# Tuning a nanobody against a Sphingomonas NIPSNAP protein

The target is a NIPSNAP protein from Sphingomonas, or possibly one domain of it: MTATKQTNVRYAMVNMTKFKPGAARRANETISKTFMPSAKAAGIPMPSTYHPQTGEWDVIAIFPMADGISELEYSMTPSDAKWLAAMSKSLGGQDKAMALIDEYNGLIETNDRMLVHEHTD

The starting binder is a nanobody (VHH): QVQLVESGGGSVQAGGSLRLSCAASGVTHIINLMGWFRQAPGKQREFVAAIETNSGNTYYADSVKGRFTITRDNAKNTMYLQMDSLKPEDTAVYYCNARAGGPGGGLFSYWGQGTQVTVSS

Co-folded model of the target and the binder:
């Protein structure tokens, strides 16, 4: 028997976020009005976003990872660069995009992540 | 608003040791992964080591395995890189990196300004 690379899986990053009290409306507005449209405009893989109705998490987002674990080796992936560029264009400058990202990050109470894969067969 | 400040760089002779520190401040609870990259003159920035903030799992570039050790003090939000058995090819500017798991992708990177490491023959 010969060792072979597993090719029947698709990797993703599961991101779980809880917002500070009173912050969820602004956070969700930022996601829906800016973050997701910028990803779409950039032509990058779109995350699947879920809003748990029970439990401690406010948003669970699943981000496709075409390069799997090797994404840890990038200083900035092409998708990250495209996303930031599209958002910067939409908001009228990179400074405005970074300010919005900083505001959003200030709304987070807790965040966690998991690397997962799904079987494609 | 995550700020990263590196320290501990300097000059040593081959075979020597240095310990780099990276102190994180600001909205640090969103950080899921911290690590080190380095850039030698005329070369692309390359991955050195990373540590997951929750699990403590570590990852190393092949070129530094067995010589470098990454650790983190969660109480101080400070990451360390112990560099032993240094070689002239380790000469570079070393950058601290932190990655947040925000809902926009979890690939937001924050960078320090870098600290110079010089290893003489």
């Amino acid at each position: 028997m010969t060792a072979t690379k597993q090719t029947n899986v698709r990797y993703a990053m599961v991101n779980m976020t809880k917002f500070k009290p009173g912050a969820a409306r602004r956070a969700n507005e930022t996601i829906s009005k800016t973050f997701m449209p910028s990803a779409k405009a950039a032509g990058i893989p779109m995350p699947s976003t879920y809003h748990p109705q029970t439990g401690e998490w406010d948003v669970i987002a699943i981000f496709p990872m075409a390069d799997g674990i090797s994404e840890l080796e990038y200083s900035m992936t092409p998708s990250d660069a495209k996303w930031l560029a599209a958002m910067s264009k939409s908001l009228g400058g990179q400074d405005k995009a970074m300010a919005l990202i900083d505001e959003y990050n200030g709304l987070i109470e807790t965040n966690d992540r998991m690397l997962v894969h799904e079987h494609t067969d | 608003q995550v700020q990263l400040v590196e320290s501990g760089g300097g000059s040593v002779q081959a075979g020597g040791s240095l310990r780099l520190s990276c102190a994180a401040s600001g909205v640090t609870h969103i950080i899921n992964l911290m690590g080190w990259f380095r850039q030698a003159p005329g070369k692309q920035r390359e991955f050195v080591a990373a540590i997951e903030t929750n699990s403590g799992n570590t990852y190393y570039a092949d070129s530094v395995k067995g010589r470098f050790t990454i650790t983190r003090d969660n109480a101080k939000n400070t990451m360390y890189l112990q560099m032993d058995s240094l070689k002239p090819e380790d000469t570079a500017v070393y950058y601290c990196n932190a990655r947040a798991g925000g809902p926009g992708g979890g690939l937001f990177s924050y960078w320090g300004q870098g600290t110079q490491v010089t290893v003489s023959s």

The site combines helices, strands and loops of the target. It offers nonpolar side chains such as M13, F63, I69, L72 and I101, alongside polar and charged ones such as S75, D80, N105, N111 and R113.

All structures and outcomes here are computed, so any statement about binding is a prediction rather than a measurement. Each mutant is built from and compared with the best design so far, called the template. The first template is the starting nanobody, which has no reliably modelled position on the target. Residues are numbered sequentially along each chain, not by an antibody scheme.

## G106S/Y110R

Problem: What happens when CDR3, the nanobody's third binding loop, trades a glycine for serine and a tyrosine for arginine?

Solution: G106S/Y110R is predicted to be neutral, and the template stays. The pair adds a small polar side chain and a positive charge, but neither design is placed reliably enough to compare contacts.

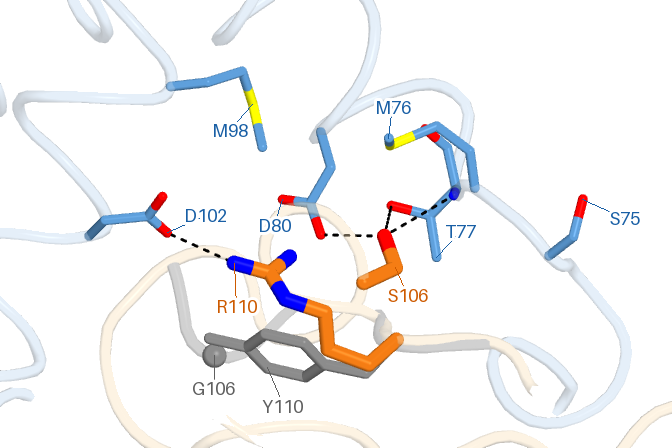
G106S/Y110R, with the old binder laid onto the new pose, shows old side chains in gray, new ones in orange and target residues including S75, D80 and M98 in blue. Only one of the repeated predictions is pictured each time, with dashes for its possible hydrogen bonds; the text follows the consensus of the predictions, so the two can differ.

## Y59E/L107A

Problem: Can glutamate in CDR2 and alanine in CDR3 stand in for tyrosine and leucine?

Solution: Y59E/L107A is computed to be unfavorable. Both replacements remove surface that could be buried against the target, though with no dependable pose that explanation is a guess.

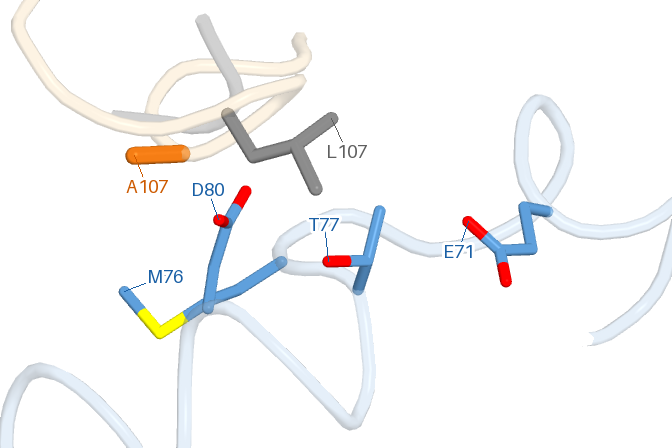
L107A is shown with target E71, M76, T77 and D80.

## G102P/G105W

Problem: How does CDR3 respond when two glycines become proline and tryptophan?

Solution: G102P/G105W is inferior by the score. Proline restricts the backbone and tryptophan needs room, so either might exclude a useful loop shape. The modelled complex is too uncertain to confirm this.

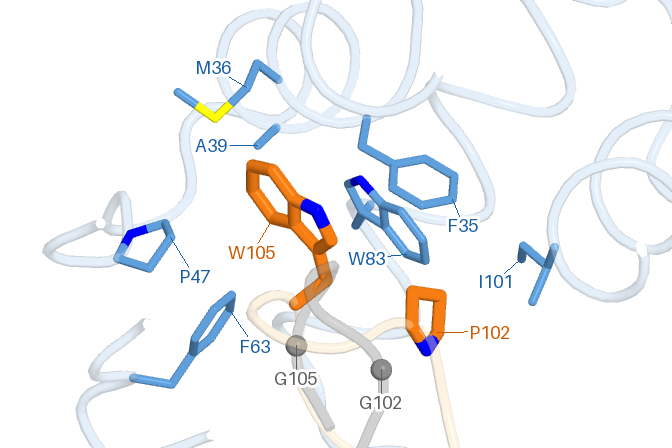
G102P/G105W is shown with target residues including F35, F63, W83 and I101.

## R99S

Problem: What comes of shortening the CDR3 arginine to serine?

Solution: R99S is predicted to diminish binding. As a lone replacement, it suggests that arginine's reach or charge matters here, although there are no trustworthy contacts to inspect.

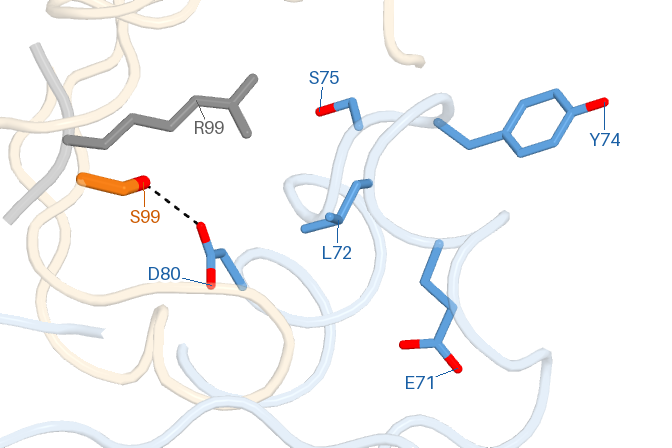
R99S appears with target E71, L72, Y74, S75 and D80.

## R99Q

Problem: Does glutamine, longer than serine and also polar, suit the same position?

Solution: R99Q is predicted to be deleterious. The pose is again unresolved, but the two mutants together hint that a neutral hydrogen-bonding group cannot replace arginine's charged guanidinium.

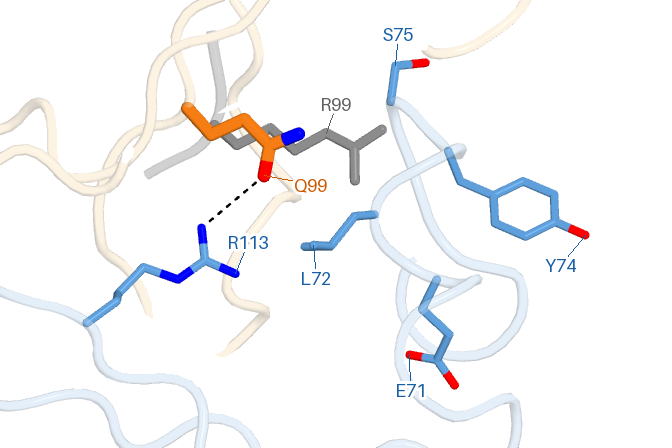
R99Q appears with target E71, L72, Y74, S75 and R113.

## G104D/G106K

Problem: What if the glycine run in CDR3 takes on a pair of opposite charges?

Solution: G104D/G106K is computed to be unfavorable. No credible pose emerges to explain why. Charged groups are costly to bury, and the loop may also need backbone angles that come easily only to glycine.

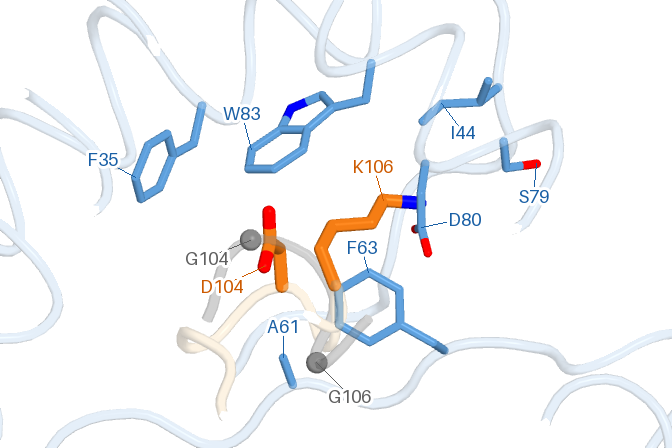
G104D/G106K is drawn with target residues including F63, S79, D80 and W83.

## L33A/S109T

Problem: How does trimming a CDR1 leucine combine with adding a methyl group to a CDR3 serine?

Solution: By the score, L33A/S109T is inferior to the template. Losing leucine's nonpolar bulk is one possible cause, but the placement is uncertain and the two effects cannot be separated.

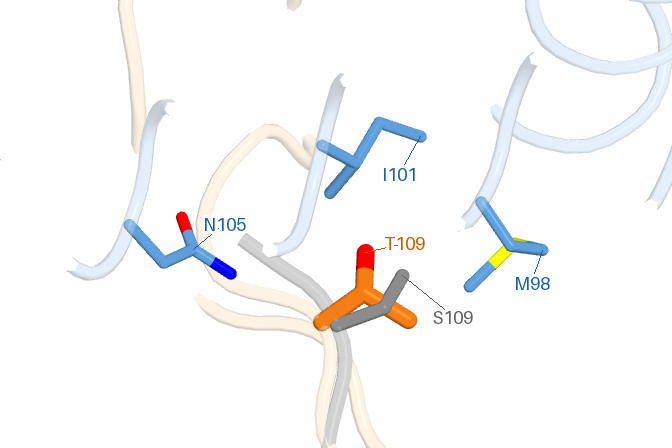
S109T is shown with target M98, I101 and N105, the old binder laid onto the new pose.

## S109N

Problem: What does asparagine alone do in place of that serine?

Solution: S109N is predicted to be neutral and is not kept. The position seems to tolerate another small polar residue, though the nanobody still has no well-defined place on the target.

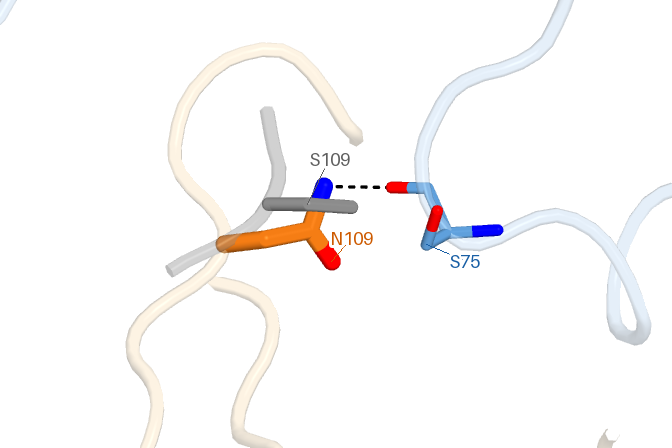
S109N is drawn with target S75.

## I30L/G101D

Problem: What follows from swapping isoleucine for its isomer in CDR1 while adding an acid to CDR3?

Solution: I30L/G101D is predicted to diminish binding. The aspartate is the larger chemical change, but without reliable contacts or a single-replacement mutant, it cannot be assigned the blame.

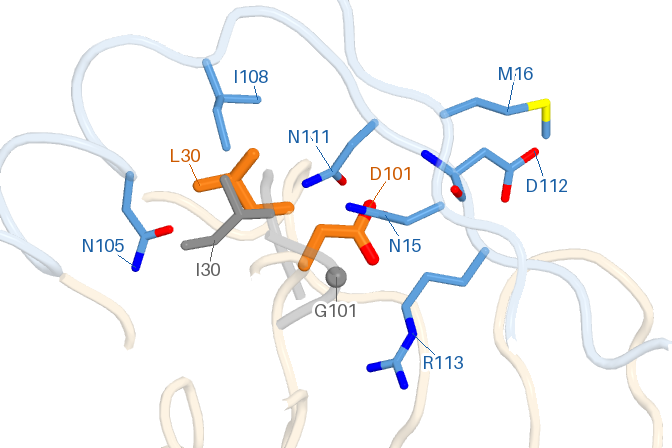
I30L/G101D appears with target residues including N105, I108, N111 and R113.

## Y59A/G102R

Problem: How does the nanobody fare with one ring fewer in CDR2 and one arginine more in CDR3?

Solution: Y59A/G102R is computed to be unfavorable, and its pose remains doubtful. Binder Y59 and G102 have each now been replaced in two inferior mutants, which is suggestive, though neither has been changed alone.

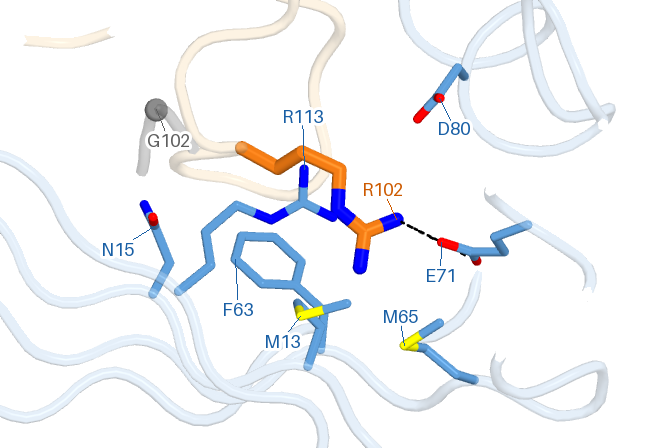
G102R is shown with target residues including M13, F63, D80 and R113.

## H29F/R99W

Problem: Do hydrophobic aromatic residues fit at position 29 in CDR1 and position 99 in CDR3?

Solution: H29F/R99W is predicted to be deleterious. The uncertain structure offers no explanation, but the result agrees with the other mutants that give up binder R99.

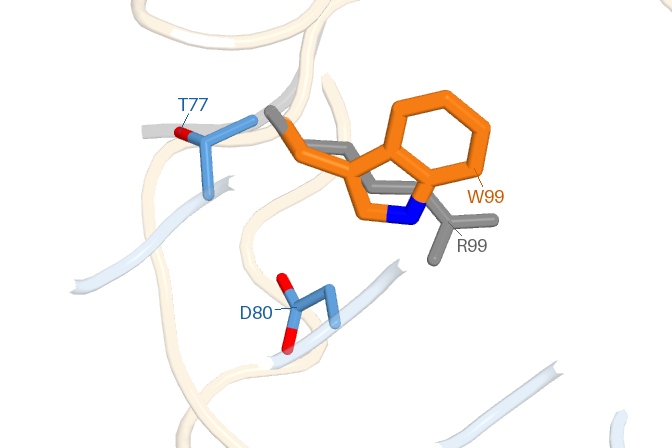
R99W is shown with target T77 and D80, the old binder laid onto the new pose.

## H29N/G101L

Problem: What about asparagine at position 29, paired with leucine in place of a CDR3 glycine?

Solution: H29N/G101L is predicted to boost binding and becomes the template. The nanobody now takes up a pose clear enough to interpret. Binder N29 hydrogen bonds to the backbone of target E109, and binder L101 rests against target Y104.

An amide is a good partner for exposed backbone, and leucine packs readily against an aromatic ring. Either replacement, or both, could account for the gain.

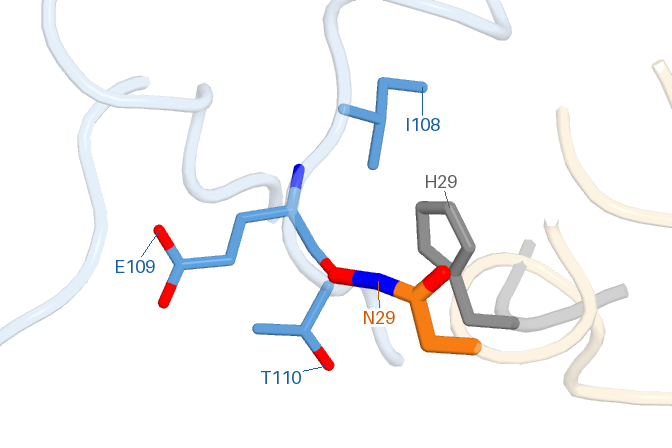
H29N is drawn with target I108, E109 and T110.

## N32Y

Problem: What is the effect of exchanging the asparagine at CDR1 position 32 for tyrosine?

Solution: N32Y is inferior by the score and is set aside. In the template, binder N32 hydrogen bonds to target N111 and lies against target R113. With tyrosine, the pose is no longer dependable. The ring may be too large for this spot, and its hydroxyl may sit too far out to make the amide's bond.

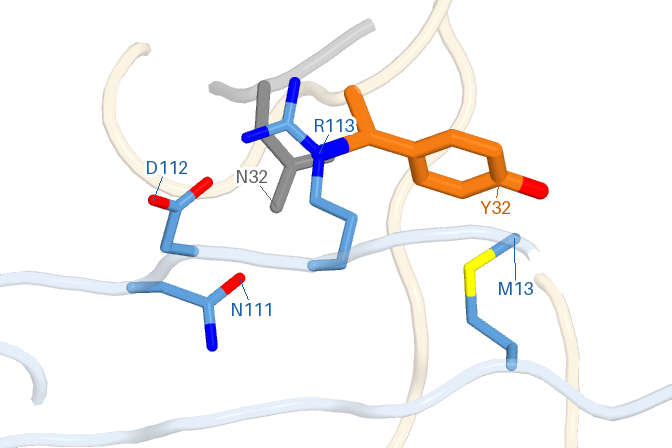
N32Y appears with target M13, N111, D112 and R113.

## A100R

Problem: What happens when a CDR3 alanine becomes a second arginine, right after binder R99?

Solution: A100R is computed to be favorable and joins the template. Binder A100 makes a backbone hydrogen bond to target N111, whereas R100 packs against target R113, bringing two positive charges close. Elsewhere, binder I30 gains contact with target N111, and binder L101 meets target I69 and forms a backbone hydrogen bond to target R113. Binder N32 loses its contact with that arginine.

Arginines can stack despite their like charges, so the new packing and neighboring contacts plausibly outweigh the repulsion.

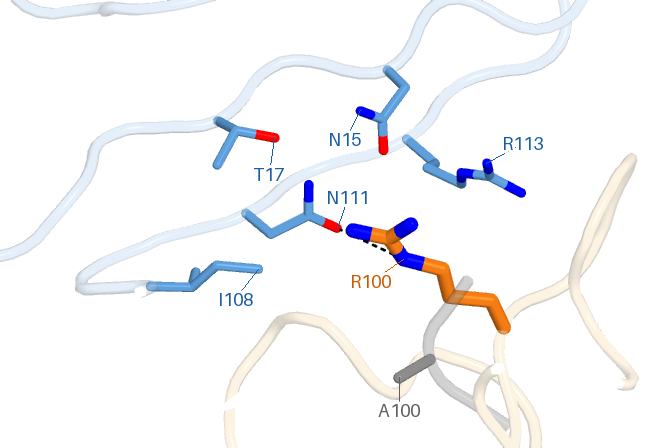
A100R is shown with target residues including N15, N111 and R113, the old binder laid onto the new pose.

## R99K/R100E

Problem: Can lysine and glutamate take over from the two CDR3 arginines?

Solution: R99K/R100E is predicted to be strongly deleterious, so both arginines stay. In the template, binder R99 hydrogen bonds to the backbone of target L72 and Y74 and leans on L72, while binder R100 lies against target R113. The mutant cannot be placed with confidence.

Glutamate looks like a natural partner for target R113, but any attraction is not enough here. Lysine keeps the charge at position 99 yet lacks the broad guanidinium that can bridge two backbone carbonyls. That could explain why every mutant lacking R99 does poorly, although R100E may share the blame.

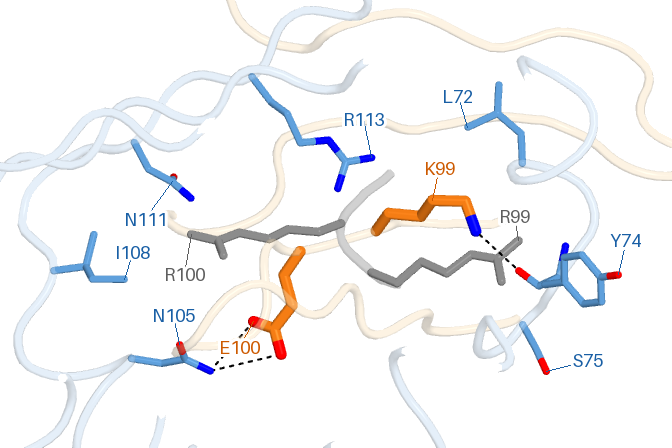
R99K/R100E is drawn with target residues including L72, Y74, N105 and R113.

## L101G/F108L

Problem: What results from returning position 101 to glycine while changing a CDR3 phenylalanine to leucine?

Solution: L101G/F108L is far superior by the score and becomes the template. Binder G101 gives up leucine's packing against target M13 and I69 but keeps the backbone hydrogen bond to target R113. Where binder F108 nestles among target F35, I101 and Y104, L108 only grazes target N105.

Other contacts rearrange. Binder N32 regains target R113, binder R99 meets target S75, and the backbone of binder G106 switches its hydrogen bond from target D80 to N105. Binder I30 and F37 lose contact with target I108 and Y74, respectively.

Both replaced positions lose packing, so their own contacts do not explain the gain. Smaller side chains may let the whole loop settle better, but neither replacement can be credited alone.

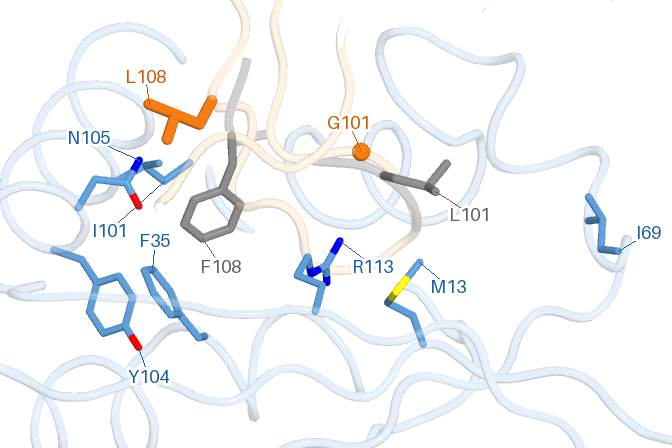
L101G/F108L appears with target residues including M13, F35, I69, Y104, N105 and R113.

## N32D/L33Y

Problem: How do an acid and an aromatic ring perform side by side in CDR1?

Solution: N32D/L33Y is predicted to diminish binding sharply and is dropped. In the template, binder N32 touches target R113 and binder L33 sits against target L72. The mutant has no convincing pose. Aspartate could in principle pair with the arginine, but tyrosine may crowd the contact between the two leucines. The cause could lie with either replacement.

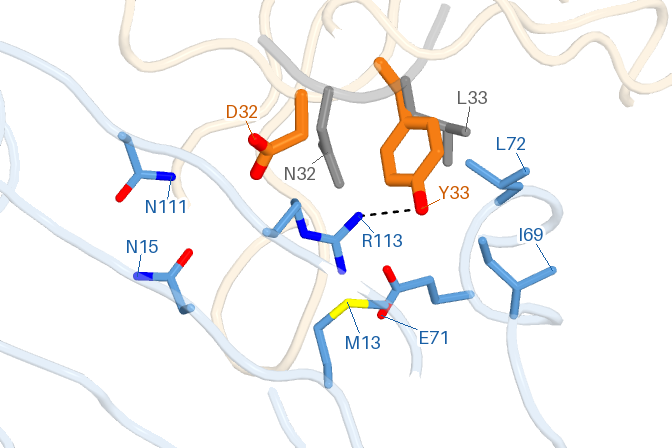
N32D/L33Y is shown with target residues including I69, L72, N111 and R113.

## L33V/P103E

Problem: What if position 33 becomes valine, while the CDR3 proline becomes glutamate?

Solution: L33V/P103E is computed to be highly unfavorable, leaving the template unchanged. Binder V33 still reaches target L72, as leucine does. Binder P103 fits against target M13, F63 and M65 and makes a backbone hydrogen bond to target R113. Of these, E103 keeps only F63, and it brings its negative charge near target D80.

The pose also shifts. Binder N29 trades its hydrogen bond to target T110 for bonds to the backbone of target I108 and E109. Binder I30 moves from target N111 to N105, and binder R100 loses its packing against target R113. An acid in a nonpolar patch, beside another acid, seems the likelier problem, though it is not tested separately.

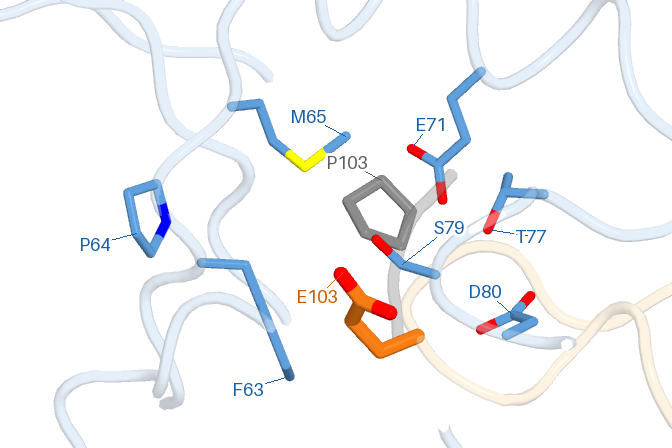
P103E is drawn with target residues including F63, M65 and D80.

## The resulting design

The best design overall is the template established by L101G/F108L: QVQLVESGGGSVQAGGSLRLSCAASGVTNIINLMGWFRQAPGKQREFVAAIETNSGNTYYADSVKGRFTITRDNAKNTMYLQMDSLKPEDTAVYYCNARRGGPGGGLLSYWGQGTQVTVSS

It differs from the start by H29N/A100R/F108L, since position 101 is back to glycine. It is far superior to the start by the score, and its predicted interface carries moderate confidence.

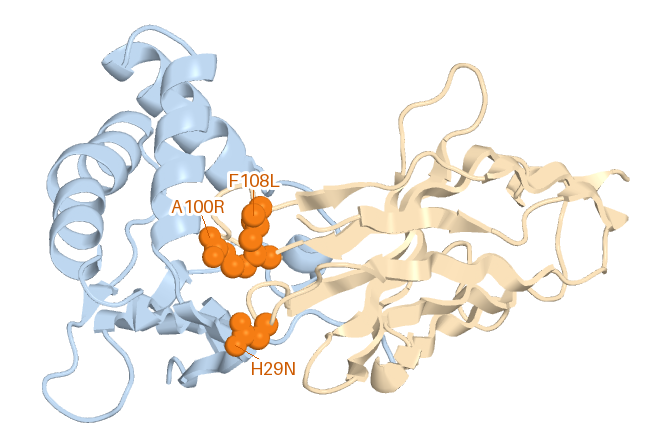
The whole final complex shows the target in pale blue and the binder in pale orange, with side chains that differ from the start as orange spheres.

## What this target wants from a binder

The predictions favor an interface led by CDR3, with two arginines followed by a slim, glycine-rich turn. Binder R99 bridges the backbone of target L72 and Y74, while binder R100 lies against target R113 and hydrogen bonds to target N105. The turn bonds through its backbone: binder residues 101 to 103 to target R113, G104 and G105 to target D80, and G106 to target N105.

Nonpolar side chains appear to suit particular spots. Binder P103 covers target M13, F63 and M65, and binder L107 meets target M76, L84, M98 and I101. Binder L33 and Y59 gather around target L72, while framework F37, F47 and W111 rest against target E73 or S75. Compact amides serve nearby, with binder N29, N32 and N54 meeting target T110, R113 and D112, respectively.

The predictions most directly disfavor replacing binder R99 or putting tyrosine at position 32. With less certainty, because the replacements come in pairs, they also argue against charge or large rings in the turn, trimming binder L33, Y59 or L107, and combining leucine at 101 with phenylalanine at 108.